Side chain swaps in an antibody against a DNA packaging protein

Our target is a DNA packaging protein, with this sequence: MSVTKNDVMLALNLDESEDVALIPAYITTAETYVKNAVGNADGFFEQENVKPLYDTAVLALASSYYTYRVALTDTMTYPIDLTLNSVIGQLRGLYAVYCEGDVNG

We start from this antibody Fv: VH: EVQLVQSGAEVKKPGSSVKVSCKASGGSFKNSPISWVRQAPGQGLEWMGVILIFLGQTDYAQKFQGRVTITADESTSTAYMELSSLRSEDTAVYYCARWGTRGKGEPGTYWGQGTLVTVSS VL: NFMLTQPHSVSESPGKTVTISCTRSSGDIKVYGAQWYQQRPGSAPTTVIYRNSNRLSGVPDRFSGSIDSSSNSASLTISGLKTEDEADYYCQSLGENGLSRVFGGGTKLTVL

Folding the sequences together gives this model.
């Protein structure tokens, strides 16, 4: 399941009375960042063991972008950062293995 | 409460680089993005880029991509903007600015005093 | 990329009302928002309006901001003009990635 606007709103405890119109743009920006930080090989992000990690990274990053745009809370900033760093590292490890499985090089 | 103090004016030759500093005091340094904006003599404001210090992530205007590098040093609460391959049209006042959030730091209230960089032969 | 277009100059008499426009060339301005800055000669810019219509603390209530979705534009309106309002005014909006920013070309306000 791909990260949605509602996923970010739930993670940040937001409702439609907040200025939430930018959240879809932040999701797209987060997806681009994660793919650039990890790699863009076809099929990698569709794997069952990869997709949940990818979605976790995207959610954490999009939530951080939104938080830096508006009022910050100290508690939200710290947990999101730790989650993102850990998940990016795991995705990079899985990506390296995925690419080494390709013998047509 | 937040203050941004920039380094002094510089005179540079074409082809060289300049690195302008922006020291923040008061408030949380890493929780506030720092943007860099320049203004050539008699011209308007031009956004150069931003650093999201918490993430270590930068974003640059396409015009400056490849020539600008924005960094931050949390231990000294100082952001830096380095512009390379200087040309005469890079002569401008360079500002750092904090686009803050609600609470103690209202959005856009914190601009540095500006740093004049003159690029001449 | 997109552009924000402002008139180069506007003028009006003390006590009157002026409106400065800012038109966004692509992307919905209601989504990306608009901010307004005032810059007096020899000074750094200061924020007047953020997120379309919010006045910064200390800004007189004769300054107001608005959005018009049909023309894809923002407006800064200054009523009861005073000579100290004579300045350059810049609009700004977020780029498509939500991180970058673009300034309008600026409007010189003259109070005659």
């Amino acid at each position: 399941m791909s990260v949605t606007k509602n996923d970010v709103m739930l993670a940040l405890n937001l409702d439609e009375s907040e200025d939430v119109a930018l959240i879809p743009a932040y999701i797209t920006t987060a997806e681009t960042y994660v793919k650039n930080a990890v790699g863009n090989a076809d099929g990698f992000f569709e794997q069952e063991n990869v997709k949940p990690l990818y979605d976790t990274a995207v959610l954490a990053l999009a939530s951080s972008y939104y938080t830096y745009r508006v009022a910050l809370t100290d508690t939200m900033t710290y947990p999101i950062d730790l989650t993102l760093n850990s998940v990016i590292g795991q995705l990079r490890g899985l990506y390296a293995v995925y690419c080494e499985g390709d013998v047509n090089g | 409460e937040v203050q941004l103090v920039q380094s002094g004016a510089e005179v540079k030759k074409p082809g060289s680089s300049v690195k302008v500093s922006c020291k923040a005091s008061g408030g949380s340094f890493k929780n506030s993005p720092i943007s860099w904006v320049r203004q050539a003599p008699g011209q308007g404001l031009e956004w150069m880029g931003v650093i999201l210090i918490f993430l270590g992530q930068t974003d640059y205007a396409q015009k400056f991509q490849g020539r600008v590098t924005i960094t931050a040093d949390e231990s000294t609460s100082t952001a830096y903007m380095e512009l390379s391959s200087l040309r005469s049209e890079d002569t401008a006042v360079y500002y750092c600015a904090r686009w803050g959030t609600r609470g103690k730091g209202e959005p856009g209230t914190y601009w540095g005093q500006g740093t004049l960089v003159t690029v001449s032969s | 990329n997109f552009m924000l277009t402002q008139p180069h100059s506007v003028s009006e008499s003390p006590g009157k009302t002026v409106t400065i426009s800012c038109t966004r060339s692509s992307g919905d301005i209601k989504v990306y928002g608009a901010q307004w800055y005032q810059q007096r000669p020899g000074s750094a810019p200061t924020t007047v309006i953020y997120r379309n219509s919010n006045r910064l603390s200390g800004v007189p209530d004769r300054f107001s901001g608005s959005i018009d979705s049909s023309s894809n534009s923002a407006s800064l309106t200054i009523s009861g003009l005073k000579t100290e309002d004579e300045a350059d005014y810049y609009c700004q909006s977020l780029g498509e990635n939500g991180l970058s920013r673009v300034f309008g070309g600026g409007t010189k306000l003259t109070v005659l």

All the structures and binding effects here are predicted by computer, not measured at the bench.

The first variant is H:L55F/H:R102I, where H: and L: mark the heavy and light chains, each numbered sequentially, and target residues go unprefixed. It is predicted to bind more loosely than the parent, our name for the best design so far. In CDR-H2, H:L55 rests against L61, while H:R102 in CDR-H3 has no lasting contact. With both swaps, the model cannot place the antibody reliably. Phenylalanine may be too bulky here, but either swap could be responsible, and we keep the starting design.

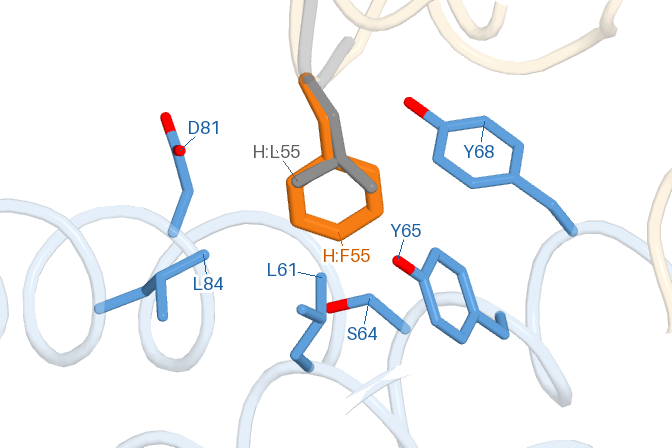
H:L55F is laid onto the parent's pose near L61, Y65 and Y68, with the old side chain gray, the new one orange and target residues blue. Throughout, dashed lines are the polar contacts of just the one model drawn; the description keeps to bonds found in a majority of the models.

Next comes H:F54A/H:W99E, and our model estimates that it boosts binding greatly. The CDR-H2 phenylalanine lies against Y68, T77 and D81. Alanine keeps only Y68, but adds a backbone hydrogen bond to it, so perhaps a smaller side chain lets the loop settle closer. At H:99 in CDR-H3, neither tryptophan nor glutamate makes a steady contact. We cannot divide the credit, and both swaps go into the new parent.

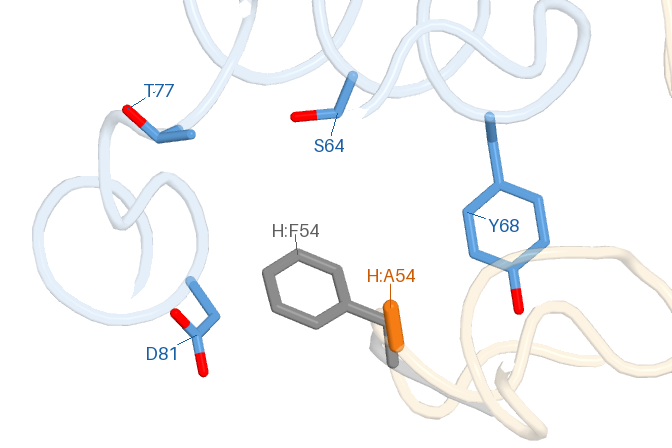
H:F54A is shown with S64, Y68, T77 and D81.

Within this parent, H:S32H/H:G100M leaves predicted affinity about the same. Histidine in CDR-H1 grazes Y68 just as serine does, and methionine in CDR-H3 gives up the glycine's faint touch on R69. Neither larger side chain finds a new partner, and neither is kept.

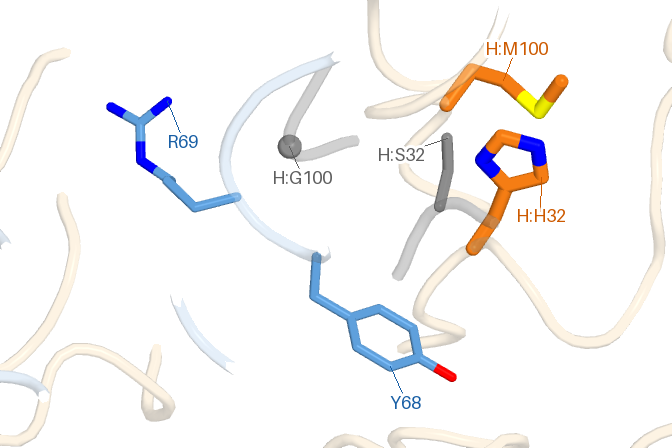
H:S32H and H:G100M appear with Y68 and R69.

As for H:Q57W/H:T101V, this variant is predicted to bind far more loosely. H:Q57 in CDR-H2 sits against Y33 and Y65 and hydrogen bonds to Y65, while H:T101 in CDR-H3 meets A71. No dependable pose emerges for the variant. Tryptophan probably cannot reproduce the glutamine's fit against the two tyrosines, although the valine may also contribute.

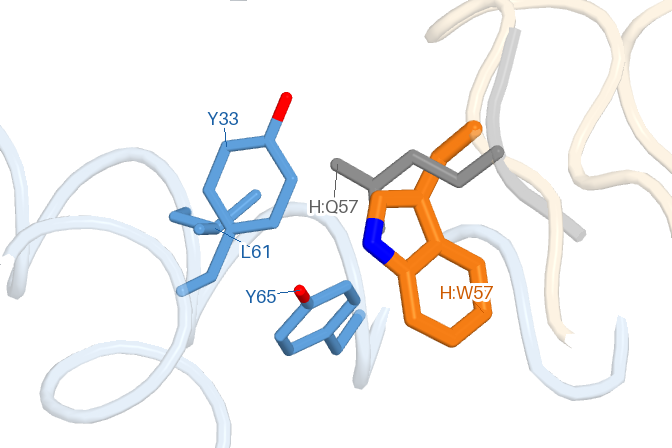
H:Q57W is shown beside Y33, L61 and Y65.

Now take H:Q57T alone, which the model estimates diminishes binding sharply. Again the antibody's placement is uncertain, but this time a single swap is responsible. Threonine is polar too, yet it is shorter and branched, so it likely lacks the reach that brings the glutamine's amide to Y65.

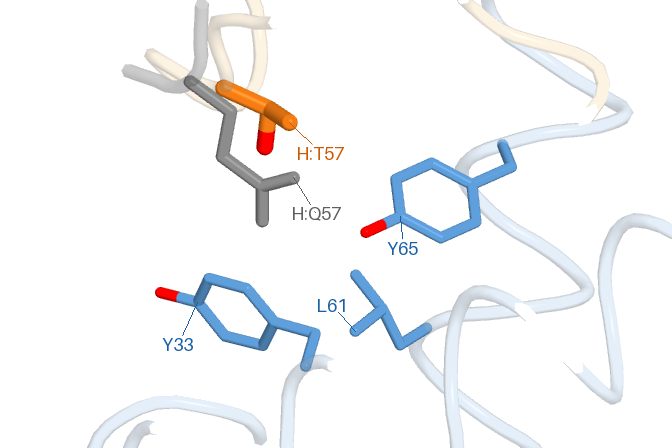
H:Q57T is shown beside Y33, L61 and Y65.

In the same loop, H:I51Q does not appreciably alter computed affinity. Isoleucine only brushes Y68, and glutamine makes no consistent contact. There seems to be little interaction to lose here, and the parent stays as it is.

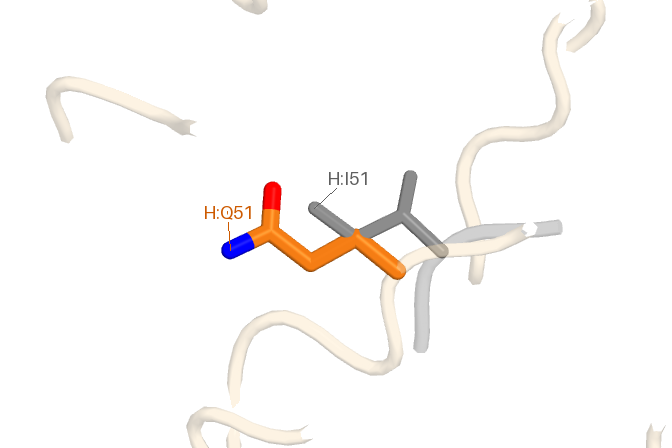
H:I51Q appears with no target residue near enough to draw.

Turning to L:R101E in CDR-L3, we get a variant predicted to bind more tightly. The arginine has no steady partner, whereas glutamate forms a salt bridge with R69. Offering a negative charge to that positive side chain is a plausible reason for the gain. The pose also shifts: H:N31 comes against Y68, and L:L99 gains a backbone hydrogen bond to R69. In exchange, Y68 loses its packing with H:L52 and its backbone hydrogen bonds with H:K30 and H:A54. This variant becomes the parent.

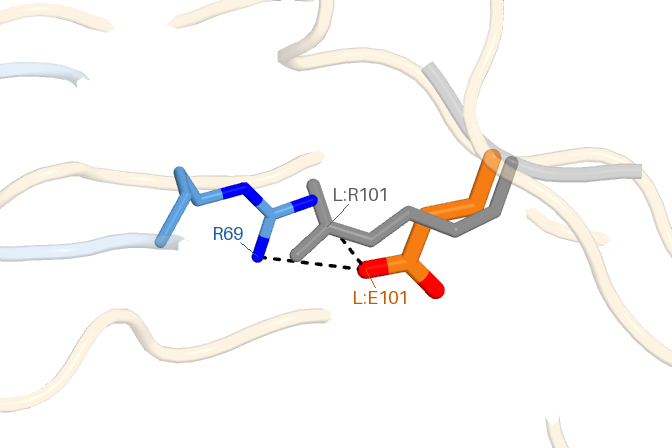
L:R101E is shown with R69.

For H:K30R/L:G98Y, our model estimates a large drop in binding. H:K30 in CDR-H1 only skims D81, while L:G98 in CDR-L3 makes a backbone hydrogen bond to Y26. The variant gives us no trustworthy structure to inspect. Glycine permits close approaches and backbone shapes that other residues resist, so the tyrosine is the likelier cause, though this pair cannot establish that.

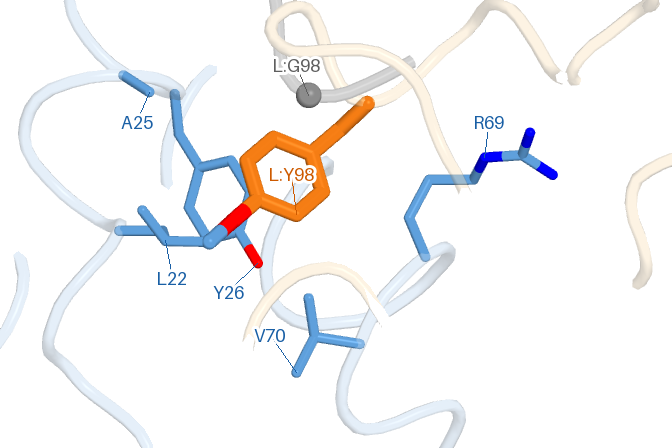
L:G98Y is shown among L22, A25, Y26 and R69.

On the current parent, we return to H:Q57T, and it decreases predicted affinity. This time we have a pose to examine. Threonine just grazes Y65, without the glutamine's hydrogen bond or its packing against both tyrosines. Farther away, H:P33 loses its packing with Y68, and L:L99 with T29. That suggests the glutamine helps seat both chains, and it stays.

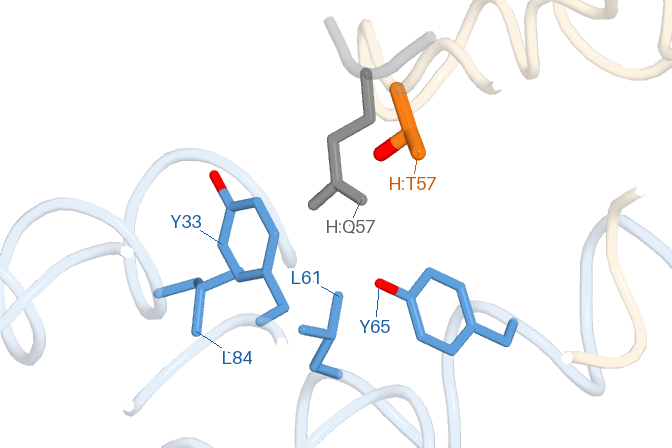
H:Q57T appears with Y33, L61, Y65 and L84.

With H:N31L/L:Y50I, the antibody is expected to bind much like the parent. Leucine in CDR-H1 leans on Y68 as asparagine does. In the light chain framework, isoleucine picks up L72, where tyrosine has no steady contact. That added hydrophobic contact brings no clear benefit, and neither swap is carried forward.

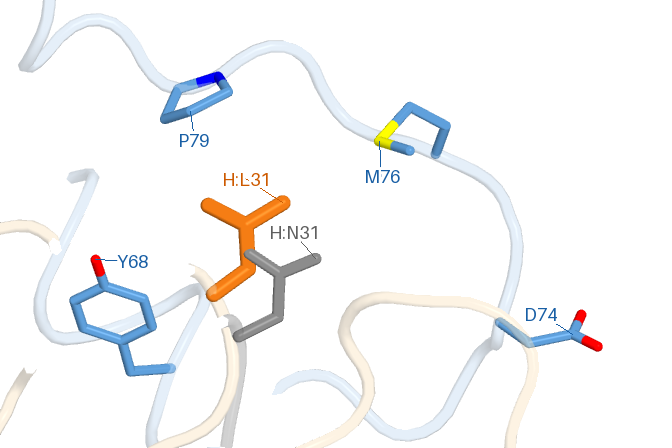
H:N31L is shown with Y68, D74, M76 and P79.

Next is L:G98E, which our model estimates weakens binding greatly. The parent's backbone hydrogen bond to Y26 gives way to a complex that cannot be placed with confidence. Here the glycine is the only residue replaced. Together with the tyrosine variant, this suggests that the loop needs glycine's small size or flexibility beside the target helix.

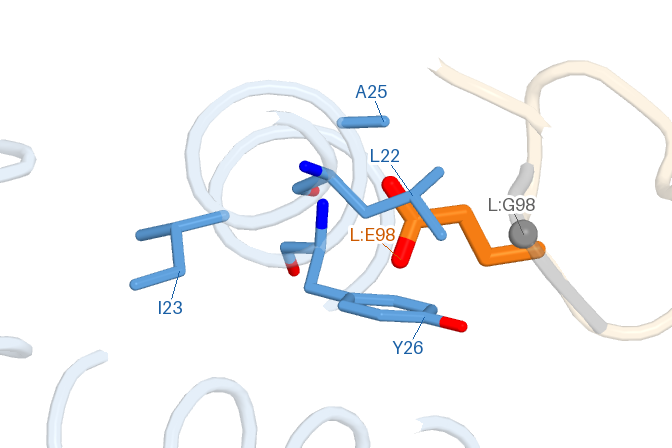
L:G98E is laid onto the parent's pose near L22, I23, A25 and Y26.

Across the two chains, H:R102K/L:G98Y lowers computed affinity steeply, again leaving no reliable pose. H:R102 only brushes L72 and T73, and lysine preserves its charge. Suspicion therefore falls on disturbing the glycine's bond to Y26, although the lysine is not tested alone.

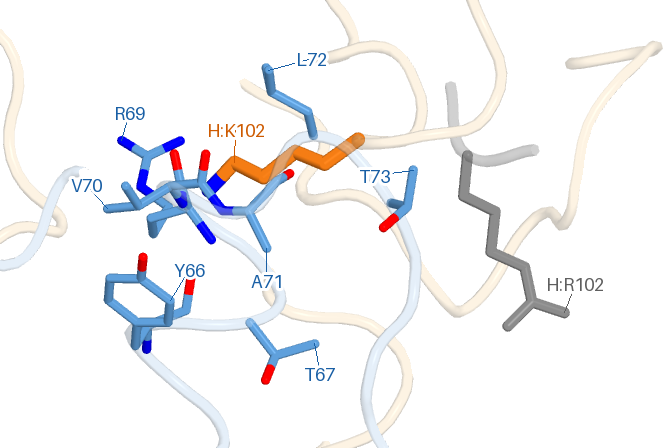
H:R102K is laid onto the parent's pose near A71, L72 and T73.

As for L:L94A, also in CDR-L3, it is predicted to bind far more loosely. The leucine touches L22, Y26 and R69 only lightly, yet with alanine the model finds no convincing placement. Such faint contacts do not explain so large a loss. Perhaps the leucine supports the loop's shape or fills space between loop and target.

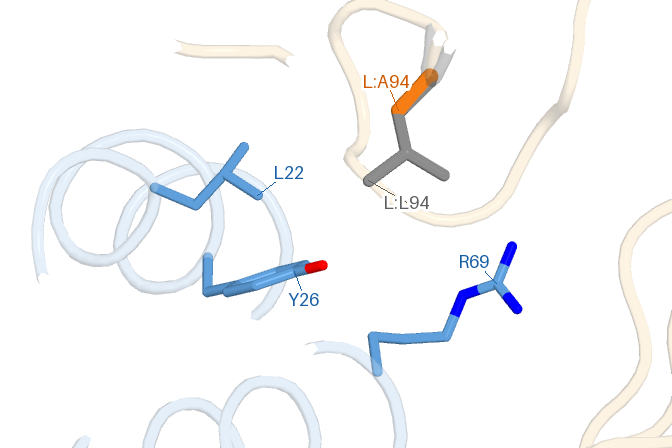
L:L94A is laid onto the parent's pose near L22, Y26 and R69.

Back in CDR-H2 we have H:A54V, and the model estimates that binding is essentially unchanged. Valine sits against Y68 as alanine does. Elsewhere, H:K104 gains packing with D74, while H:L55 loses it with Y68. The position appears to accept either small hydrophobic residue, and the parent keeps alanine.

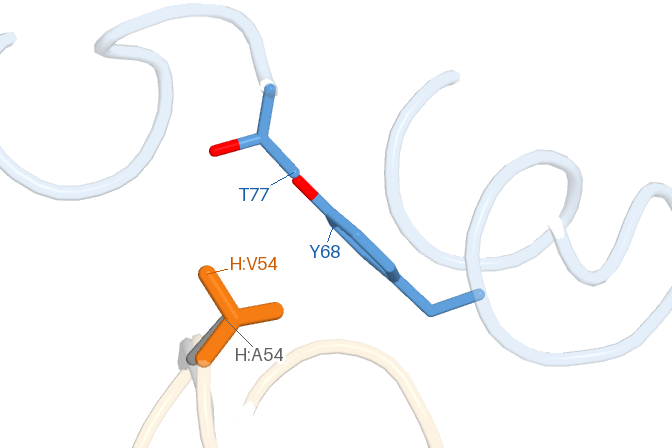
H:A54V is shown with Y68 and T77.

Within the antibody, H:G56D/L:Y32F greatly decreases predicted affinity. H:G56 in CDR-H2 has no stable target contact, L:Y32 in CDR-L1 lies against L22, and the variant's pose is too uncertain to read. Aspartate might strain the heavy chain loop, or the tyrosine's hydroxyl might matter in a way the contacts do not show. We cannot separate the two, and neither is kept.

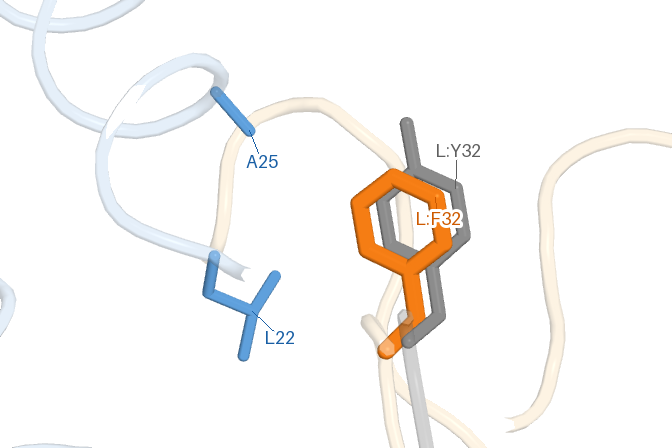
L:Y32F is laid onto the parent's pose near L22 and A25.

The best design overall carries H:F54A/H:W99E/L:R101E. It is predicted to bind far better than the start, with moderate confidence in the modelled interface.

Here is its sequence: VH: EVQLVQSGAEVKKPGSSVKVSCKASGGSFKNSPISWVRQAPGQGLEWMGVILIALGQTDYAQKFQGRVTITADESTSTAYMELSSLRSEDTAVYYCAREGTRGKGEPGTYWGQGTLVTVSS VL: NFMLTQPHSVSESPGKTVTISCTRSSGDIKVYGAQWYQQRPGSAPTTVIYRNSNRLSGVPDRFSGSIDSSSNSASLTISGLKTEDEADYYCQSLGENGLSEVFGGGTKLTVL

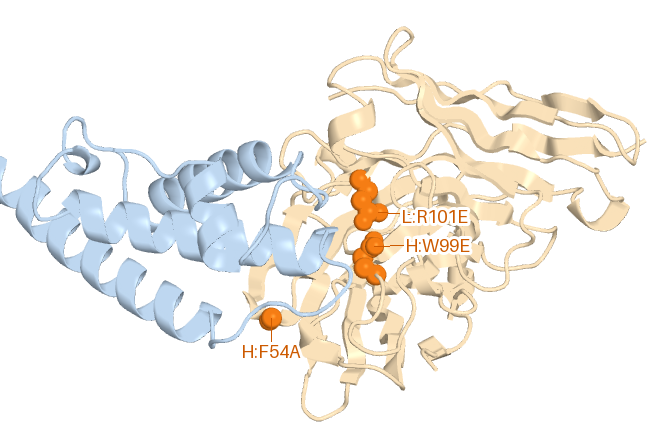
The whole final complex shows the target in pale blue and the antibody in pale orange, with side chains that differ from the start as orange spheres.

So what does this target want? On the heavy chain, the predictions favor close packing around Y65 and Y68. H:N31, H:P33, H:A54 and H:L55 gather around Y68, and H:Q57 offers a long polar side chain that meets Y33 and hydrogen bonds to Y65. Alanine or valine suits H:54, though the gain over phenylalanine is seen only alongside H:W99E.

On the light chain, the predictions favor glutamate at L:101 opposite R69, glycine at L:98 beside Y26, and leucine over alanine at L:94. In the final model, L:V31 and L:Y32 give L22 a hydrophobic surface, L:N97 and L:L99 hold T29, and L:R51 forms a salt bridge with D19.

They argue against shortening H:Q57, shrinking L:L94 or putting a sizable side chain at L:98. The pairs H:L55F/H:R102I, H:Q57W/H:T101V and H:G56D/L:Y32F also fare poorly, with the blame unresolved. For this surface, the predictions favor matched charge and a close backbone fit over added bulk.